Engineer: Glu30 looks like the center of this site: an acid on a strand of the target, facing two heavy-chain arginines, Arg50 and Arg52. What are we looking at?

Analyst: The target is a putative pterin-4-alpha-carbinolamine dehydratase from bacteria, and the binder is an antibody Fv. Both the structures and the rankings discussed here are computed, not measured at the bench. In the starting model, both arginines form salt bridges with the target's Glu30. Heavy-chain Arg100 does the same with the target's Asp21, and heavy-chain Phe101 packs between these two acids. The light chain covers the target's Leu23, Glu24, Arg26 and Arg67.

Engineer: Here are the starting sequences, with residues numbered sequentially along each chain.

Target: MDHPLKKEELNDAVKILPGWDYLEGRLCSEFQFKNFVQAFSFMTAVALEAEKMNHHPDWSNSFNVVRINLVSHDSDCVTDKDILLARKIQQLATVYQD

Starting design: VH: EVQLVESGGGLVQPKGSLKLSCAASGFIFSHYIMNWVRQAPGKGLEWVARIRRKSNNYVTYYADSVKDRFTISRDDSQSMLYLQMNNLKTEDTAMYYCVRFTWAYWGQGTSVTVSS VL: DIQMTQSPASLSASVGETVTITCRASGNVNNLLAWFQQKQGKSPQLLVYNAKYFRDGVPSRFSGSGSGTQYSLKINSLQPEDFGSYYCQHTHIPPYTFGGGTKLEIK

The predicted pose of the binder on its target:
Amino acid sequence: MDHPLKKEELNDAVKILPGWDYLEGRLCSEFQFKNFVQAFSFMTAVALEAEKMNHHPDWSNSFNVVRINLVSHDSDCVTDKDILLARKIQQLATVYQD
Amino acid sequence: EVQLVESGGGLVQPKGSLKLSCAASGFIFSHYIMNWVRQAPGKGLEWVARIRRKSNNYVTYYADSVKDRFTISRDDSQSMLYLQMNNLKTEDTAMYYCVRFTWAYWGQGTSVTVSS
Amino acid sequence: DIQMTQSPASLSASVGETVTITCRASGNVNNLLAWFQQKQGKSPQLLVYNAKYFRDGVPSRFSGSGSGTQYSLKINSLQPEDFGSYYCQHTHIPPYTFGGGTKLEIK
């Protein structure tokens, strides 16, 4: 169940998410890879996880850089689903960044 | 709460060197990409340098105007960001700001004046 | 490198007026564009990220728009606290260049 997070909960959640910033209603991160193939492979893995959760990122890619913004559009804020997806994204990033 | 405090600015002669520091507190410093941005007196903002996290091998980026003269570095154990500035020019005169990843958190700045 | 051309460089307006500041990029920045407000003697303050998302506490009279290479910041019904300098910045690929700035002054 989607649960909108209060400011204190968001601050605590971000502490365990390396490289994520909370910007009022959005979780933001940026990942860099060695080349486009690795960046795209990472995005493919994230897309599969996002589809399994039925919860999708707003994101962009330029060559070896992937920028990700997470929000729950139904509530227009960060929910526990966004935190869960961010944690899965971090796990995937460690696999594809080396 | 998130704080970024710059220090190390001052008056220096052309071709001189200066090292700026930024002390970070209120967040886990090692989790964030960091930047330096500068502003010459009465002028606009200019991005200077960026350094990534340990997971990206601390990769650095520089504006062409400072490339090969400035070195951005960090000490995650001390939560410190640095800018080593060599071969300084009068054009480097500016307020220098320490800025976190998504540009939402800025320090108060430290002033550098390069003058003969 | 992507260069940001910001206009106007300065603007005089009265409280209650509506103003628009524009920013043009020399290449596509894919909505990775930020707007900053800077008061005299203070550090810049992020207002807008990714072209249209506002930080908490930014009044609803501010609106951001644009895509590709052309972006705008509109301020409806100017208030005394809105006067200062405004900068755009792309956050797409390094170098992360800023526009030249717009000084918004009270008429």

Engineer: The first design carries heavy-chain p.Ile28Trp/light-chain p.Tyr53Thr, in CDR-H1 and CDR-L2. How does it fare?

Analyst: It ranks lower than the starting design, which remains the incumbent. Heavy-chain Ile28 packs on the target's Lys15, and light-chain Tyr53 on its Arg26. The model cannot place either new side chain reliably, so the contacts leave the drop unexplained.

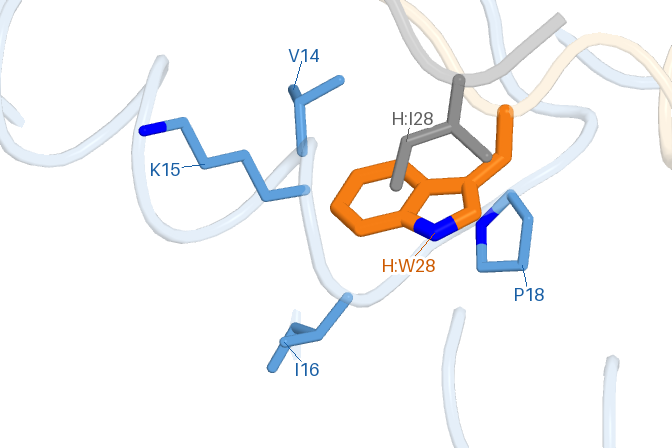
Heavy-chain p.Ile28Trp, with the old side chain in gray, the new one in orange and the target's Val14, Lys15, Ile16 and Pro18 in blue. Dashes in these pictures mark polar contacts in a single prediction; only those that persist from model to model count as bonds in the text.

Engineer: Next is heavy-chain p.Arg100His/light-chain p.Leu32Ile, touching CDR-H3 and CDR-L1.

Analyst: This pair is predicted to be deleterious, and the incumbent stays. Heavy-chain Arg100 has a salt bridge with the target's Asp21; light-chain Leu32 packs on the target's Arg67. Neither replacement settles into a dependable position. One plausible factor is that histidine carries positive charge less reliably than arginine, which matters opposite an acid.

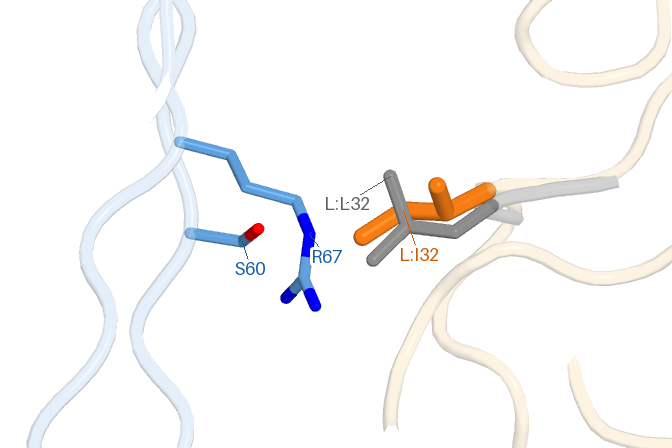
Light-chain p.Leu32Ile laid onto the earlier design's pose, near the target's Ser60 and Arg67.

Engineer: What about heavy-chain p.Ile33Val/p.Thr102Gly, in CDR-H1 and CDR-H3?

Analyst: Predicted affinity decreases, so nothing is carried forward. Ile33 makes only slight contact with the target's Glu30. Thr102 does more, hydrogen bonding to the target's Asp21 and packing on Asp21 and Leu23. The new poses are uncertain, but glycine has no side chain with which to replace those contacts, a likely part of the loss.

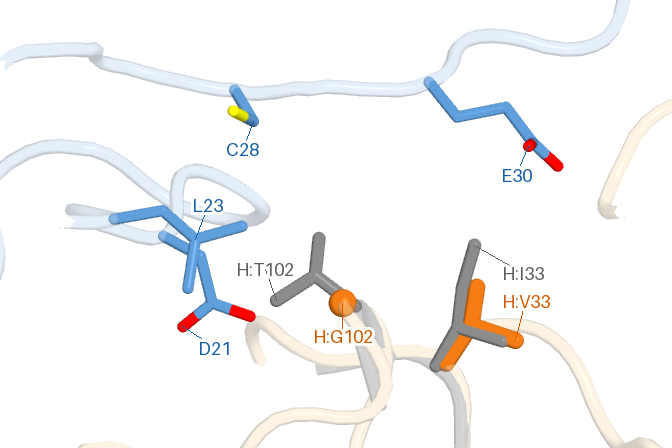
Heavy-chain p.Thr102Gly and p.Ile33Val laid onto the earlier design's pose, with the target's Asp21, Leu23, Cys28 and Glu30.

Engineer: Now heavy-chain p.Arg53Leu/light-chain p.Tyr53Ile, one substitution in each chain's second CDR.

Analyst: The pair is predicted to stabilize the complex by a large margin and becomes the new incumbent. Heavy-chain Arg53 hydrogen bonds to the backbone of the target's Pro18 and packs on Gly19; Leu53 packs on Pro18 instead. Light-chain Ile53 keeps the packing on the target's Arg26 and adds Glu24, while light-chain Arg55 gains a salt bridge with Glu24. Three hydrogen bonds to target backbone disappear, from heavy-chain Tyr32 and Asn56 and light-chain Tyr49. Perhaps nonpolar leucine simply suits proline better, though the two substitutions cannot be separated.

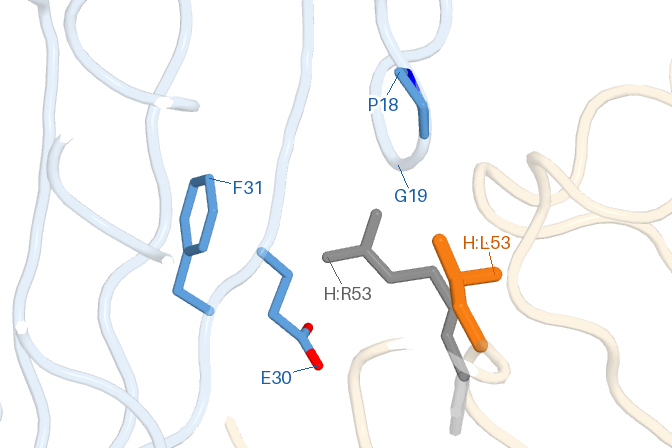
Heavy-chain p.Arg53Leu beside the target's Pro18, Gly19, Glu30 and Phe31.

Engineer: On that incumbent, consider heavy-chain p.Arg52Lys/light-chain p.Arg55Gly, both in second CDRs.

Analyst: It ranks far lower, and the incumbent holds. Heavy-chain Arg52 has a salt bridge with the target's Glu30, a hydrogen bond to that residue's backbone, and packing on Gln32. Lysine keeps the charge but finds no well-defined pose. Light-chain Arg55 pairs with the target's Glu24, and glycine, lacking a side chain, cannot. That lost charge pair probably contributes.

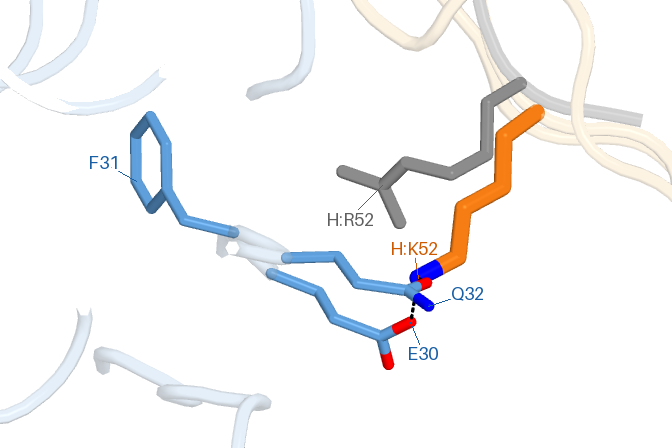
Heavy-chain p.Arg52Lys near the target's Glu30, Phe31 and Gln32.

Engineer: Then heavy-chain p.Leu53Val/light-chain p.Leu32Gln, in CDR-H2 and CDR-L1?

Analyst: This design is predicted to destabilize the complex strongly and is set aside. Heavy-chain Val53 packs on the target's Gly19 rather than Pro18. Light-chain Gln32 still packs on the target's Arg67 and gains a hydrogen bond to Ser60. Elsewhere, heavy-chain His31 now packs on Lys15, but heavy-chain Arg52 loses its salt bridge with Glu30. Valine's smaller side chain may fill the Pro18 contact less well; the contacts do not account for the size of the fall.

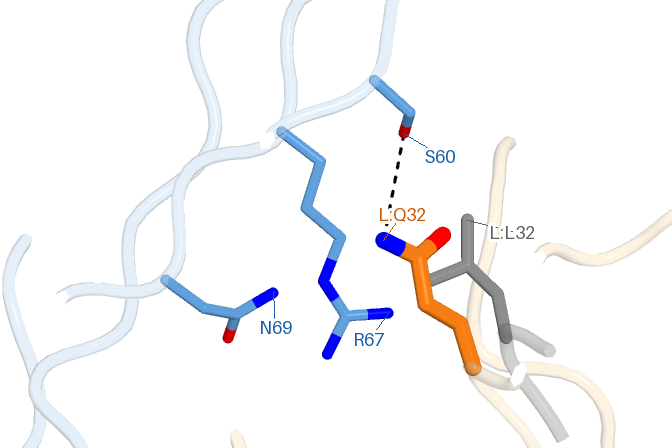
Light-chain p.Leu32Gln with the target's Ser60, Arg67 and Asn69.

Engineer: How about heavy-chain p.Arg52Leu/p.Thr102Tyr, in CDR-H2 and CDR-H3?

Analyst: Predicted affinity decreases sharply, leaving the incumbent in place. Leu52 still packs on the target's Gln32 but gives up both polar links to Glu30. Tyr102 trades its contacts with the target's Asp21 for packing on Leu23, Cys28 and Ser29 and a hydrogen bond to the backbone of Ser29. Phe101 no longer packs on Asp21 or Ser29. Heavy-chain Tyr32 and light-chain Tyr49 regain backbone hydrogen bonds, to Trp20 and Leu23. A likely weakness is nonpolar leucine facing an acid it cannot satisfy.

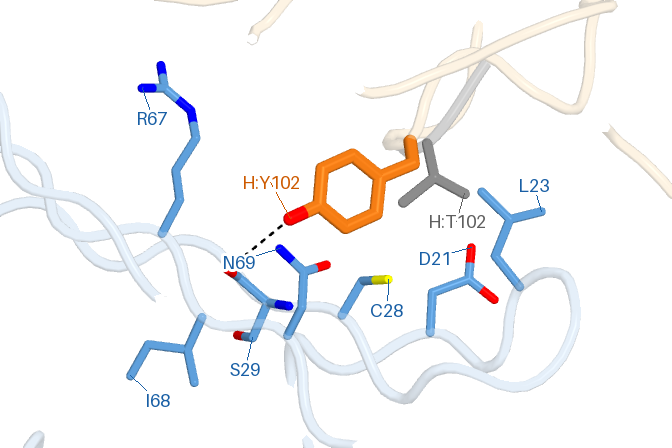
Heavy-chain p.Thr102Tyr among the target's Asp21, Leu23, Cys28, Ser29, Arg67, Ile68 and Asn69.

Engineer: The next design has heavy-chain p.Ile28Ser/light-chain p.Ile53Thr, in CDR-H1 and CDR-L2.

Analyst: It is predicted to be strongly deleterious, so the incumbent is unchanged. Heavy-chain Ser28 has no lasting contact where isoleucine packs on the target's Lys15. Light-chain Thr53 only grazes Arg26 and leaves Glu24. There are gains: heavy-chain His31 packs on Lys15, and light-chain Tyr49 hydrogen bonds to the backbone of Leu23 and Glu24. The likeliest cost is packing, since both new side chains are smaller and more polar.

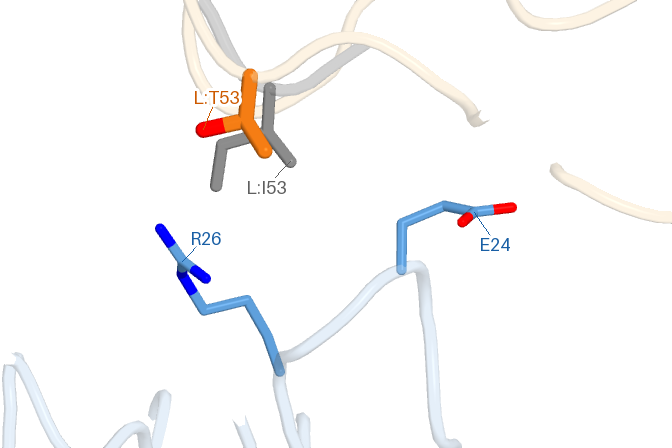
Light-chain p.Ile53Thr beside the target's Glu24 and Arg26.

Engineer: And heavy-chain p.His31Val/p.Asn57Met, from CDR-H1 and CDR-H2?

Analyst: The design ranks far lower, and the incumbent survives. His31 packs on the target's Pro18 and shares a backbone-to-backbone hydrogen bond with Gly19; Asn57 has no stable contact with the target. Both new residues are poorly defined in the model, so the cause stays open.

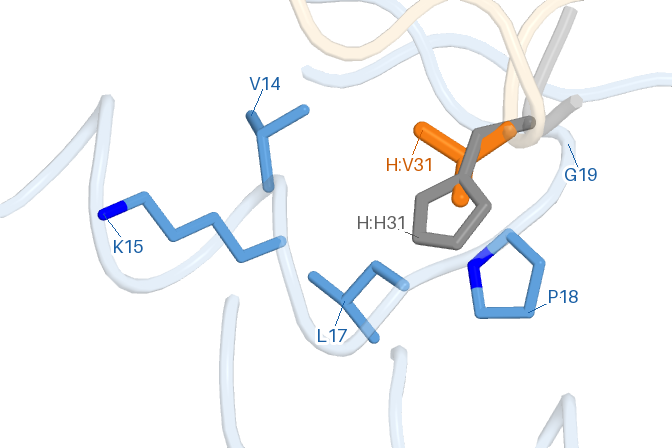
Heavy-chain p.His31Val near the target's Val14, Lys15, Leu17, Pro18 and Gly19.

Engineer: What follows from heavy-chain p.Phe101Trp/light-chain p.Phe54Leu, in CDR-H3 and CDR-L2?

Analyst: A large predicted loss of affinity; the incumbent remains. Heavy-chain Trp101 keeps packing on the target's Cys28, Ser29 and Glu30 but leaves Asp21. Light-chain residue 54 touches Glu24 only lightly, before and after. Heavy-chain Thr102 swaps its packing on Asp21 for a hydrogen bond from its own backbone, and light-chain Arg55 loses its salt bridge with Glu24. Tryptophan's extra bulk may fit poorly here, but the pair leaves that unproven.

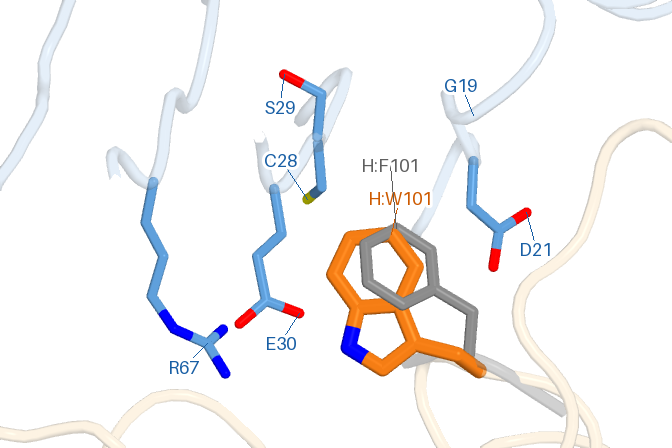
Heavy-chain p.Phe101Trp with the target's Gly19, Asp21, Cys28, Ser29, Glu30 and Arg67.

Engineer: Consider heavy-chain p.Leu53Asn/light-chain p.Tyr96Trp, in CDR-H2 and CDR-L3.

Analyst: Another design predicted to destabilize the complex markedly, so it is not adopted. Heavy-chain Asn53 makes only faint contact with the target's Pro18 and Gly19. Light-chain Trp96 adds a marginal touch on Arg67 to the one on Glu30. New hydrogen bonds appear from heavy-chain Asn56 to Gln97 and from light-chain Tyr49 to the backbone of Leu23 and Glu24. Polar asparagine is probably a poorer partner for proline than leucine is.

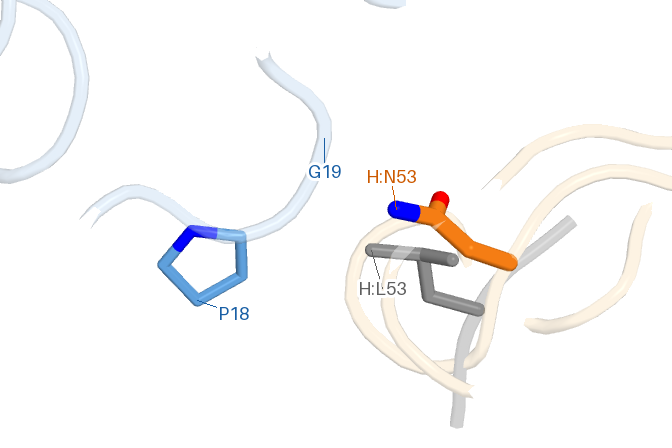
Heavy-chain p.Leu53Asn beside the target's Pro18 and Gly19.

Engineer: Now heavy-chain p.Arg52Tyr/light-chain p.Leu32Glu, in CDR-H2 and CDR-L1.

Analyst: Predicted to be beneficial, this pair becomes the new incumbent. Heavy-chain Tyr52 gives up arginine's salt bridge but hydrogen bonds to the target's Glu30 and packs on Glu30 and Gln32. Light-chain Glu32 keeps packing on Arg67, forms a salt bridge with it, and hydrogen bonds to Ser60. Heavy-chain Asn56 and light-chain His92 also gain hydrogen bonds, to Gln97 and Ser62. The new opposite-charge pair at Arg67 is a reasonable explanation, but the gain belongs to the combination.

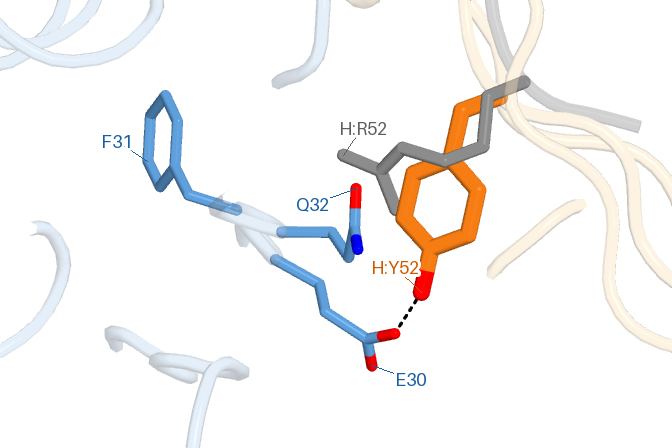
Heavy-chain p.Arg52Tyr near the target's Glu30, Phe31 and Gln32.

Engineer: With those in place, how does heavy-chain p.Asn56Thr/p.Val59Ser do, both in CDR-H2?

Analyst: It ranks higher, and both substitutions join the incumbent. Thr56 loses the hydrogen bond to the target's Gln97, keeping slight contact with Gln97 and Gln32. Ser59 gains a hydrogen bond to Gln32, where valine has only marginal contact. Heavy-chain His31 now hydrogen bonds to the backbone of Lys15, light-chain Tyr49 to that of Leu23, and light-chain Asp56 packs on Glu24. Serine's polarity plausibly suits Gln32 better than valine does.

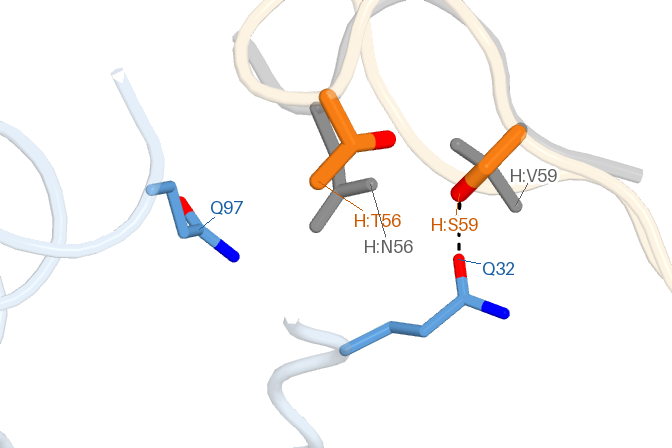
Heavy-chain p.Asn56Thr and p.Val59Ser with the target's Gln32 and Gln97.

Engineer: Next, heavy-chain p.Tyr52Ala/light-chain p.Tyr49Asn, the second being a framework position.

Analyst: The predictions place it below the incumbent, which stays. Heavy-chain Ala52 has no durable contact with the target, ending the links to Glu30 and Gln32. Light-chain Asn49 still packs on Leu23 but loses Glu24 and the backbone hydrogen bonds. Heavy-chain Ser59 and Tyr61 also let go of Gln32, while Arg50 gains a hydrogen bond to it and Leu53 packs on Pro18 and Gly19. Losing two large aromatic side chains that also hydrogen bond is the probable reason.

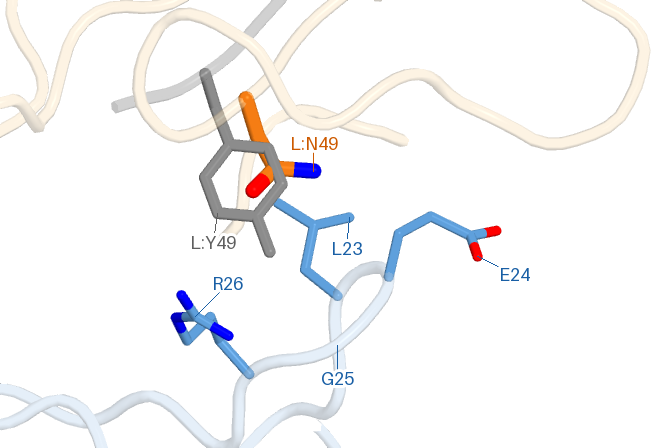
Light-chain p.Tyr49Asn among the target's Leu23, Glu24, Gly25 and Arg26.

Engineer: And heavy-chain p.Ile28Thr/p.Thr102Ser, in CDR-H1 and CDR-H3?

Analyst: Predicted affinity decreases, and the incumbent is retained. Thr28 only skims the target's Lys15. Ser102 keeps threonine's contacts with Asp21, adds a hydrogen bond from its own backbone and packs on Leu23, as does heavy-chain Ala104. Weaker packing at residue 28 may matter, but the gains around residue 102 leave the result partly unexplained.

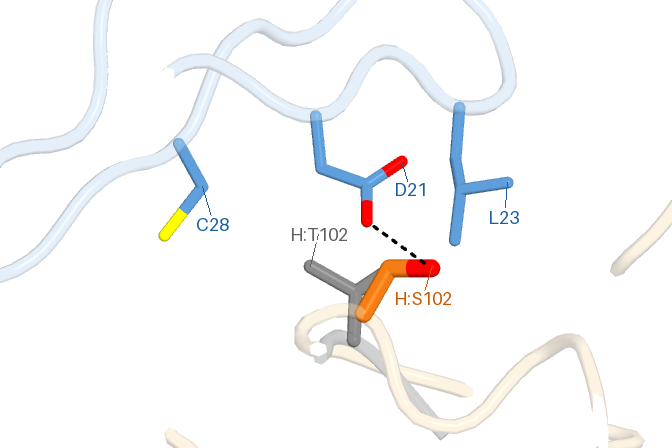
Heavy-chain p.Thr102Ser near the target's Asp21, Leu23 and Cys28.

Engineer: Try heavy-chain p.Phe101Tyr/light-chain p.Ile93Thr, both in third CDRs.

Analyst: This one is predicted to be deleterious, so the incumbent stands. Heavy-chain Tyr101 retains all of phenylalanine's packing and adds hydrogen bonds to the backbone of the target's Ser29 and Glu30. Light-chain Thr93 has just a glancing contact with Ser62 and Arg67, where isoleucine packs on Ser62, and light-chain Asp56 stops packing on Glu24. The light-chain losses may outweigh the new hydrogen bonds, but the contacts do not settle it.

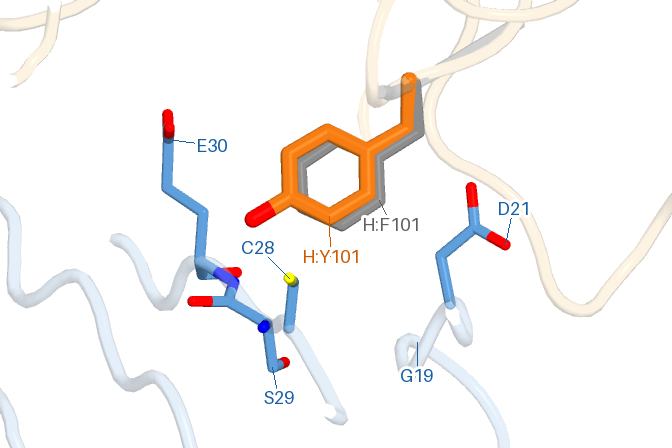
Heavy-chain p.Phe101Tyr with the target's Gly19, Asp21, Cys28, Ser29 and Glu30.

Engineer: What about light-chain p.Asn50Leu/p.Asp56Glu, both in CDR-L2?

Analyst: It is predicted to be neutral, and the incumbent is kept. Leu50 touches the target's Asn69 and Arg26 only slightly. Glu56 keeps the hydrogen bond from its own backbone to Glu24, and the unfavorable like charge beside it, but not the packing; light-chain Ile53 now packs on Glu24. Keeping the same charge at residue 56 may explain why little changes.

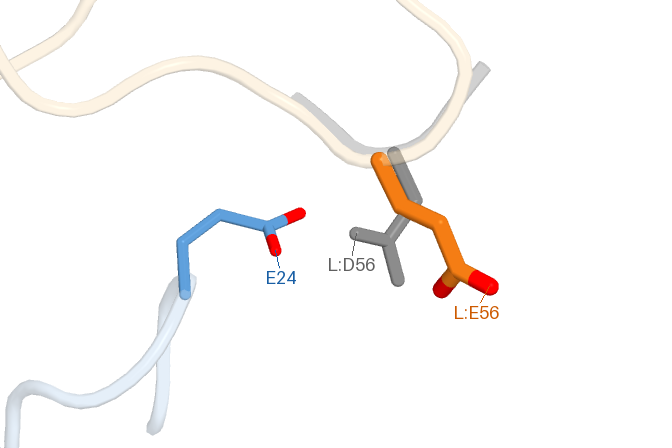
Light-chain p.Asp56Glu beside the target's Glu24.

Engineer: Which design stands best overall?

Analyst: The one that adds heavy-chain p.Asn56Thr/p.Val59Ser. It also carries heavy-chain p.Arg52Tyr/p.Arg53Leu and light-chain p.Leu32Glu/p.Tyr53Ile, and it ranks far above the starting design in the predictions.

Final design: VH: EVQLVESGGGLVQPKGSLKLSCAASGFIFSHYIMNWVRQAPGKGLEWVARIYLKSTNYSTYYADSVKDRFTISRDDSQSMLYLQMNNLKTEDTAMYYCVRFTWAYWGQGTSVTVSS VL: DIQMTQSPASLSASVGETVTITCRASGNVNNELAWFQQKQGKSPQLLVYNAKIFRDGVPSRFSGSGSGTQYSLKINSLQPEDFGSYYCQHTHIPPYTFGGGTKLEIK

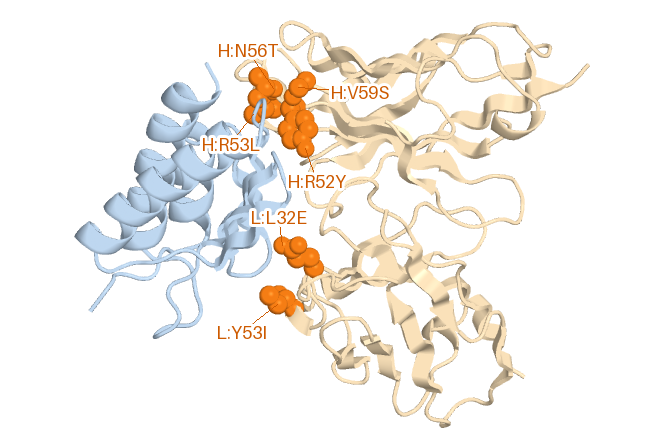
The whole final complex, with the target in pale blue, the binder in pale orange and the side chains that differ from the start as orange spheres.

Engineer: So what does this target want from a binder?

Analyst: The predictions favor matching its charges and packing closely between them. On the heavy chain, Arg50 and Arg100 answer the target's Glu30 and Asp21; residue 50 is never varied, and histidine at 100 appears only in a losing pair. Position 52 favors a side chain that hydrogen bonds to Glu30 and packs on Gln32, as tyrosine does; lysine, leucine and alanine all fall. Position 53 favors leucine against Pro18 over valine or asparagine, position 28 isoleucine against Lys15, and position 101 phenylalanine over tryptophan or tyrosine. Threonine at 102 outlasts glycine, tyrosine and serine, and Ser59 suits Gln32.

On the light chain, position 32 favors an acid facing Arg67, position 53 isoleucine near Arg26, position 55 arginine for Glu24, and position 49 tyrosine over Leu23 and Glu24. What to avoid is trimming these side chains, or placing a nonpolar one where Glu30 needs a polar partner. Every design changes two residues at once, so each of these preferences is a lead to test singly, and whether any of these designs really binds is unknown.